Minibinder against shikimate kinase: design notebook

The target was shikimate kinase from Rhodospirillales, possibly one domain of the full protein. The enzyme phosphorylates shikimate on the route to the aromatic amino acids.

Target sequence: MTAQGPGMGAAEDAKPLLPRTVVLVGLMGAGKSAIGRRLATRLHMPFRDADAEIEAAAGCSIAEIFARDGEPVFRSVERRMITRLLKDEPVHILATGGGAFMDPETRAAIRQHGVSVWLHAELDVLVSRTARRTHRPILNQGDPRAILERLMEQRYPTYAEADLTVVSDERPPDVTVELVIDALEARFGVQLPRRHGPGPGAGAGQGQQGQDHGPTQRIGRPGKADPP

The binder was an 84-residue minibinder built from helices.

Starting binder sequence: MSFFSRRRRRRRRRISEEFVRRSYRVIRRIQRRYDRVEGNLTDEEKAEFFSKFFKIVELLFDGDEDNYEAVLKLLENLLRELEQ

Predicted starting complex, target first:
């Protein structure tokens, strides 16, 4: 017996809990896909990954698109796909590739049709996550660290233009999901489902006063812990 | 969990570590070559280089092992572009 969802036992979801598509931006390793899937499940919304949508439409990998057609073609496809997802699909949670938000036209489309959330990760978090994914030794502080540092320098000023900023650190993914929900509630003046709330006001983000948005806002804990 | 799944994962991990190691070696060459030639590049050429380079690096850092061979080839091609 479930008590979730909009009352009335509606057979179809007539109205989404949010008025706009939530667009996750940030560097690789920030958790866009992992957080996005969990958020979508929590909010009963579809999850979409822009890179996966591109690959499905093209019938091949992005690496193959680059090799066959070049980077400018990929960027054009990326821009068009994200714009289509924002305008032509029901409200959803959208994860984007790290370079998508760098395009001014894409940023404009997101501003007009969605709400951007920057999953802000510190350098040590990014290094740790890429080391695990690429099977590098834990003490790897060479080339991956220098590359990520340069990426942060080039991209963080633009990611800071996102509508919302949420810290993504070493804590379990559900902590980051709660911080995103806090930010969305504050932005839209709505109450969203909470995983561990036994009822209204049980420590959910609803009572989180003082959460003003700003692109560089201090939602969540800015962790600097070295990963294991 | 089956024995075949564990064995396939262990073998795939070793292959992936080799591709990652080779990819970082090429990345270092790319960075050194770029530093030597950047004074000869226009702002537009620099932007094009970084747009390509960072996307290829993203594909590597996503950890999708199915892409690793293609990623290495793209890195090698980018290095050749800088050498001309």

All structures and outcomes here were computed, not measured, so real binding could differ from what the models predicted.

The site on the target combined greasy and charged surface. Its I62, A63, F66, I147, L148 and L151 offered nonpolar contacts, while D51 and E71 carried negative charge and R75, R150 and R155 positive charge. The starting binder met it mostly through helix 2. There, F50 and F54 lay against the target's R150, K55 paired with its D51, and F61 sat among M28, T130, P144, I147 and L148. Helix 1 added Y24, I27 and R28, and helix 3 added L74. This was the first current lead, and each candidate below was compared with the lead of its moment.

1. The thing to know about K55D is that it was predicted to weaken the interaction with the target, and by a large margin. The lead was kept. K55, in helix 2, had formed a salt bridge with the target's D51 and lain against F66 and F74. With aspartate there, the model settled on no reliable placement. The likely reason is charge: the mutation put a negative group where a positive one had faced an acid.

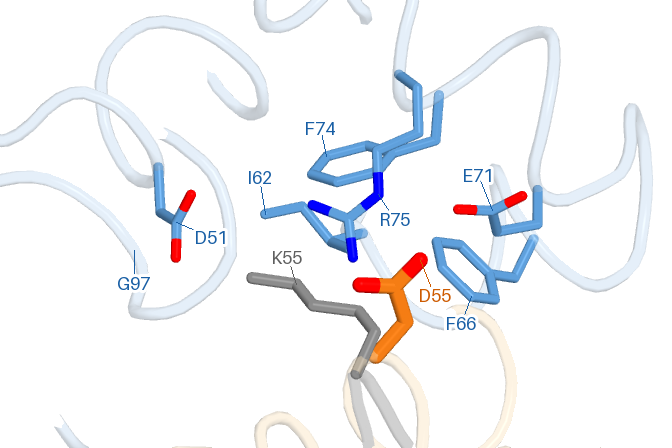
K55D, with the old side chain in gray, the new one in orange and target residues including D51, F66 and F74 in blue. These views use one predicted model apiece and draw its polar contacts as dashes; the description keeps to bonds found in a majority of the models.

2. If we introduced F54W/G63W, what we saw was much looser predicted binding, and the lead stayed in place. F54, in helix 2, had rested on the target's R150, L151, Q154 and R155; G63, in the loop after that helix, had only brushed R133. No trustworthy pose came back for either tryptophan. Added bulk may have been hard to fit, but the mutations were made together, so the fault could not be assigned to one of them.

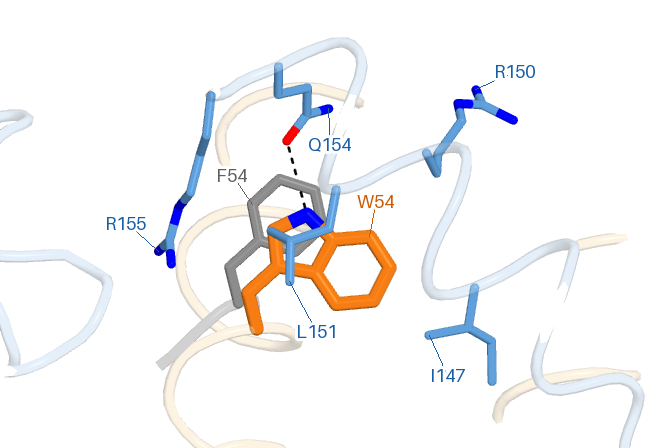
F54W beside the target's I147, R150, L151, Q154 and R155.

3. Entry for the K52R/F61G variant. Verdict: a binder predicted to be severely impaired, not carried forward. Both positions are in helix 2. K52 had lain along the target's E71, and F61 had filled a patch made by M28, T130, P144, I147 and L148. The variant gave no dependable pose. K52R kept the positive charge, whereas F61G removed a whole aromatic side chain, so the loss of F61 is the likelier cause, though the pair was never separated.

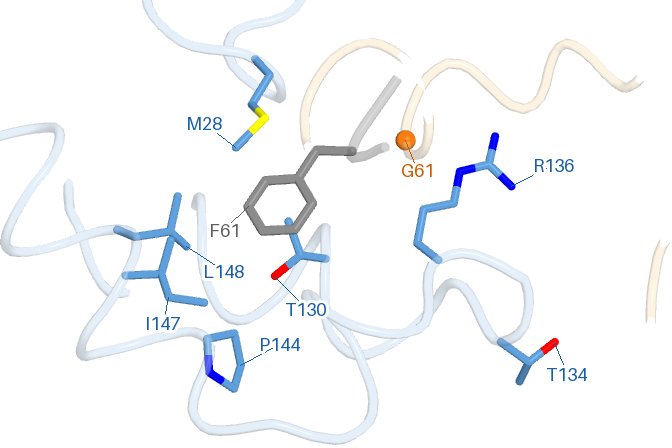
F61G beside target residues including M28, T130, P144, I147 and L148.

4. Our calculations indicated that F50W/S51N favored complex formation with the target, a plain gain, and the double mutant became the current lead. On helix 2, F50 had touched the target's R150; W50 kept that contact and added Q154. S51 had hydrogen-bonded to E71 and R75, while N51 was only loosely near them. The larger aromatic surface of tryptophan may have helped, but the two mutations were not tested apart.

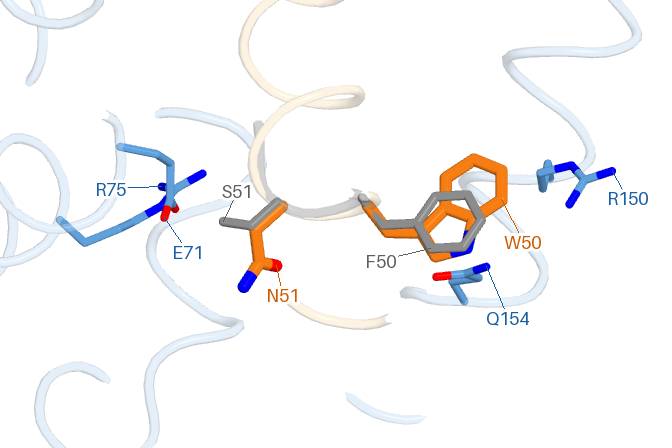
F50W/S51N beside the target's E71, R75, R150 and Q154.

5. Logged E17D. Predicted affinity for the target: maintained, so the lead did not change. E17, in helix 1, had lain against the target's P137, and the shorter D17 held no lasting contact. The charge was the same and only the reach differed. An inference that fits is that this contact contributed little to the predicted binding.

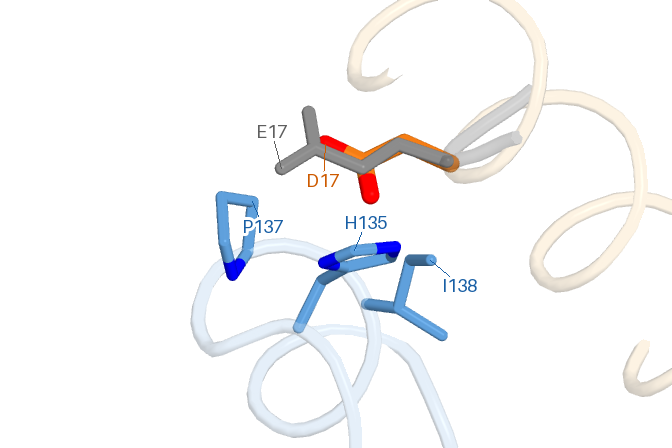
E17D beside the target's H135, P137 and I138.

6. Grafting F53L onto the running best was predicted to loosen its grip on the target, a plain loss, and the mutation was dropped. F53, in helix 2, had packed on the target's I147. L53 made no stable contact there, although the binder's Y24 picked up D143. Leucine is also nonpolar but smaller and not aromatic, so it probably filled the space beside I147 less well.

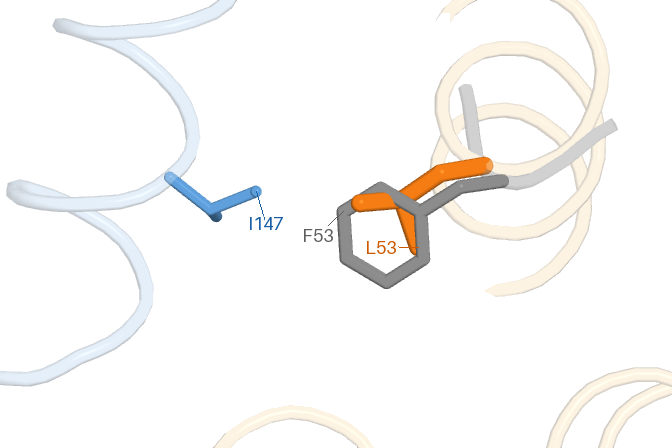
F53L beside the target's I147.

7. The thing to know about R21S is that it was predicted to leave the interaction with the target about as it was; the lead remained. R21, in helix 1, had lain against the target's Q141, and the small S21 did not reach it reliably. Elsewhere, the binder's K52 gained contact with F66, while its D62 lost a salt bridge with R133. These shifts may have offset one another.

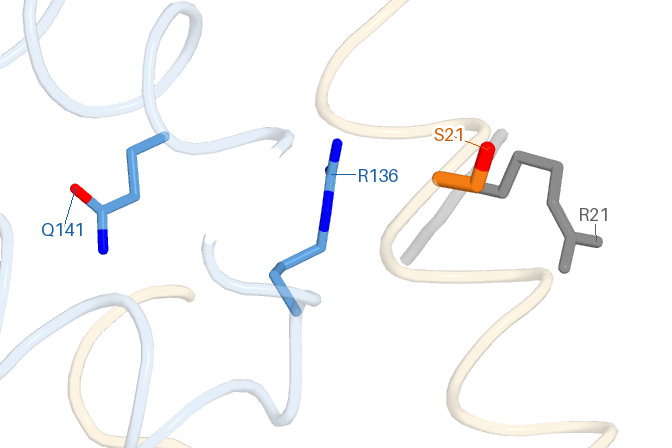
R21S beside the target's R136 and Q141.

8. If we introduced L59W, what we saw was steady predicted binding, and the lead was unchanged. L59, in helix 2, had packed on the target's I62 and A63. W59 kept both and added F66, and nearby K52 and F53 gained contacts with F66 and L151. The contacts do not explain why this brought no advantage; they show only that the extra bulk was tolerated.

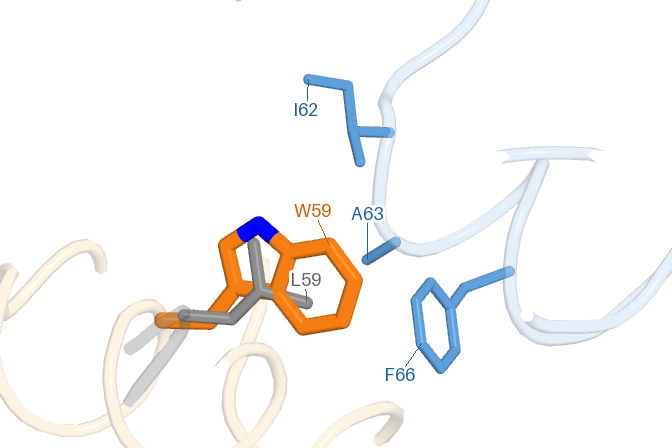
L59W beside the target's I62, A63 and F66.

9. Entry for the I27D/Y34M variant. Verdict: a binder predicted to be severely impaired, and set aside. Both positions are in helix 1. I27 had packed on the target's I147, and Y34 had sat near R150 without firm contact; neither replacement held a contact. The whole pose shifted, costing the binder's D35 its salt bridge with R150, V57 its contact with I147 and F61 its contact with L148. A charged aspartate facing nonpolar I147 is a plausible cause, though Y34M came with it.

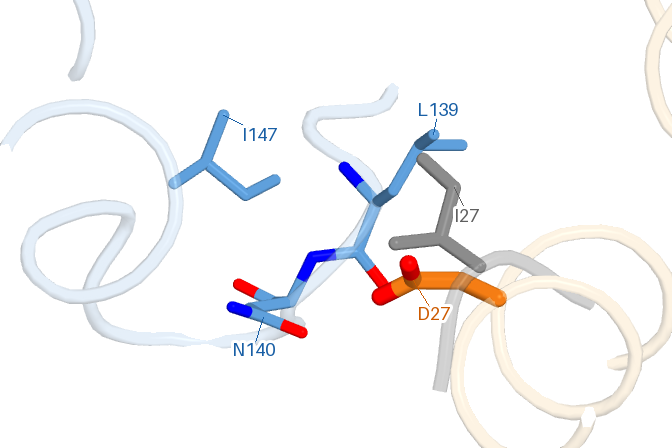
I27D beside the target's L139, N140 and I147.

10. Our calculations indicated that E17Q was neutral toward complex formation with the target, and the lead stood. E17 had lain against the target's P137, while Q17 came only loosely near Q141. Around it, V20 gained I138 and Q141, Y24 hydrogen-bonded to the backbone of I138, and F61 lost T130. As with E17D, swapping this side chain changed little, which suggests that neither its charge nor its length was critical.

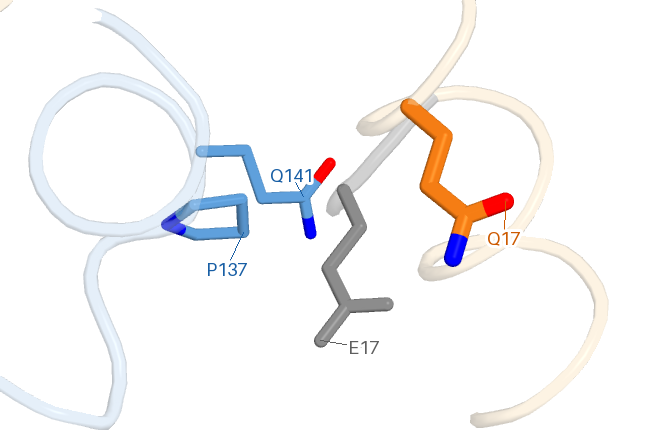
E17Q beside the target's P137 and Q141.

11. Logged R13K. Predicted affinity for the target: maintained, with no change of lead. R13, near the start of helix 1, had no lasting contact with the target, and neither did K13. One positive side chain replaced another at a place that did not touch the target steadily, which probably accounts for the flat result.

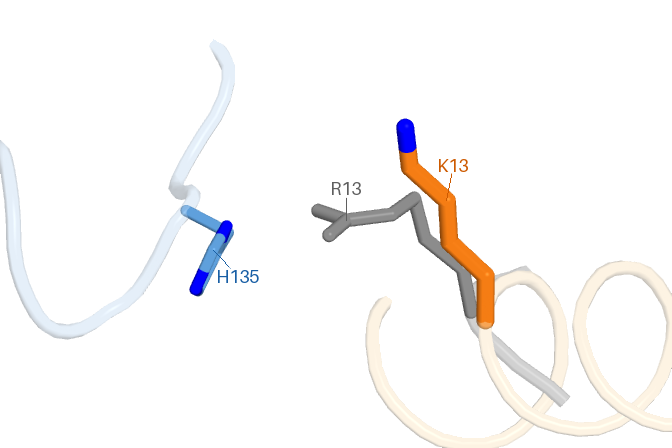
R13K beside the target's H135.

12. Grafting Q31L onto the running best was predicted to improve its grip on the target, a plain gain, and L31 was carried forward. Q31, in helix 1, had come only marginally near the target's I147, and L31 was just as marginal beside R150. The clearer changes lay along the same helix: E17 and V20 reached I138, and Y24 hydrogen-bonded to the backbone of L139. The contacts at position 31 do not themselves explain the gain.

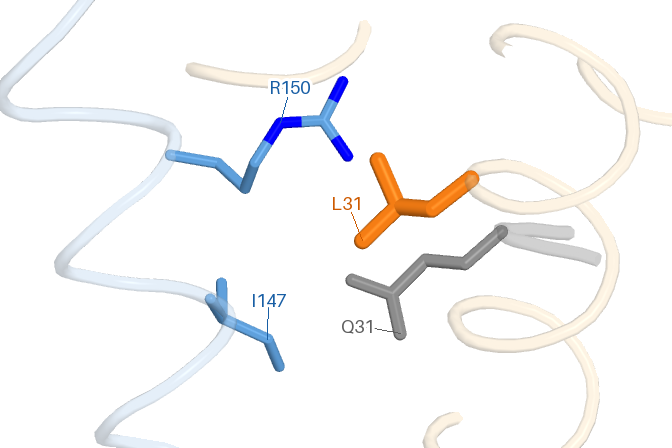
Q31L beside the target's I147 and R150.

13. The thing to know about F54E is that it was predicted to strengthen the interaction with the target, again a plain gain, and it joined the lead. F54 had packed on the target's L27, M28, G98, L151 and R155. E54 kept all but L27 and added a hydrogen bond to the backbone of G99. Nearby, the backbone of N51 hydrogen-bonded to R75, while V57 lost L151. Glutamate's negative charge probably suited the positive R155 beside it.

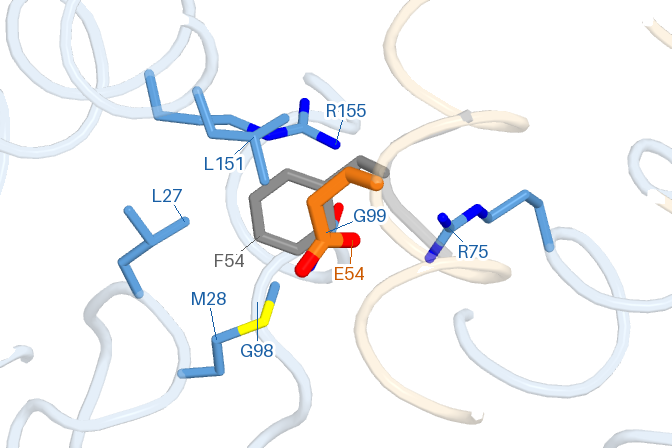
F54E beside target residues including M28, G98, G99, L151 and R155.

14. If we introduced D62E/E65P, what we saw was steady predicted binding, and the lead was kept. D62, at the end of helix 2, had formed a salt bridge with the target's R133; E62 instead lay near D51, a like charge. E65, in helix 3, had both touched and paired with R136, and P65 kept only the touch. Two salt bridges were gone without a predicted penalty, so they may have added little.

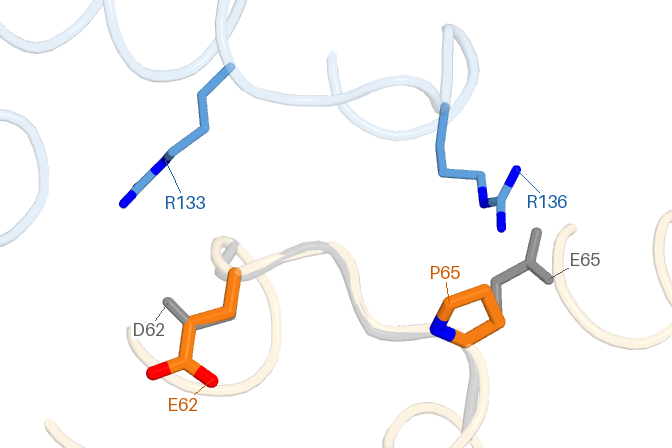
D62E/E65P beside the target's R133 and R136.

15. Entry for the Y24L/D62M variant. Verdict: a binder predicted to be equivalent, so the lead was retained. Y24, in helix 1, had hydrogen-bonded to the backbone of the target's L139 and packed on L139, G142 and I147; L24 packed on I138 and P144. D62 had paired with R133, while M62 lay against R133 and M28. R28 also regained a salt bridge with D143. New nonpolar contacts may have made up for the lost polar ones.

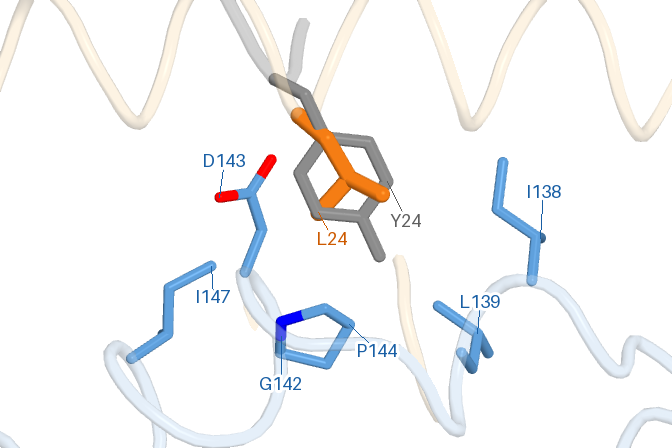
Y24L beside target residues including I138, L139, G142, P144 and I147.

The overall best was therefore the lead from candidate 13, carrying F50W/S51N/Q31L/F54E. It was predicted to be far better than the starting binder, and the model was confident of its interface.

Final binder sequence: MSFFSRRRRRRRRRISEEFVRRSYRVIRRILRRYDRVEGNLTDEEKAEFWNKFEKIVELLFDGDEDNYEAVLKLLENLLRELEQ

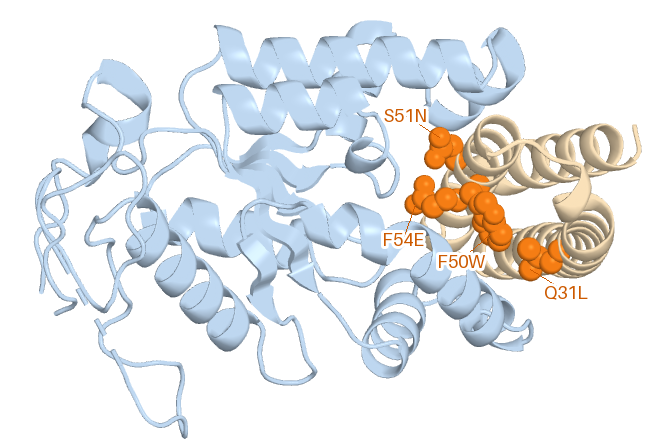
The whole final complex, with the target in pale blue, the binder in pale orange and the side chains that differ from the start as orange spheres.

What this target wants from a binder, as far as the predictions go, is a helix 2 that matches both its greasy and its charged surface. Position 55 favored a positive side chain to pair with the target's D51, and an acid there should be avoided. Position 53 favored phenylalanine against I147 and L151; leucine was too little. Position 54 favored glutamate, near R155 and the backbone of G99, while tryptophan there failed alongside G63W. Position 50 did well with tryptophan over R150, L151 and Q154, though its gain was shared with S51N.

Two further lessons are less certain because mutations came in pairs. A large nonpolar side chain at 61 appears worth keeping, and so does a nonpolar one at 27, facing I147; glycine at the first and aspartate at the second both appeared in candidates that failed badly. Leucine at 31 was favored for reasons the contacts leave open. Positions 13, 17, 21 and 59 tolerated the single changes tried, and the paired changes at 24, 62 and 65 were also neutral, so the predictions favor spending effort on the core of helix 2 before these.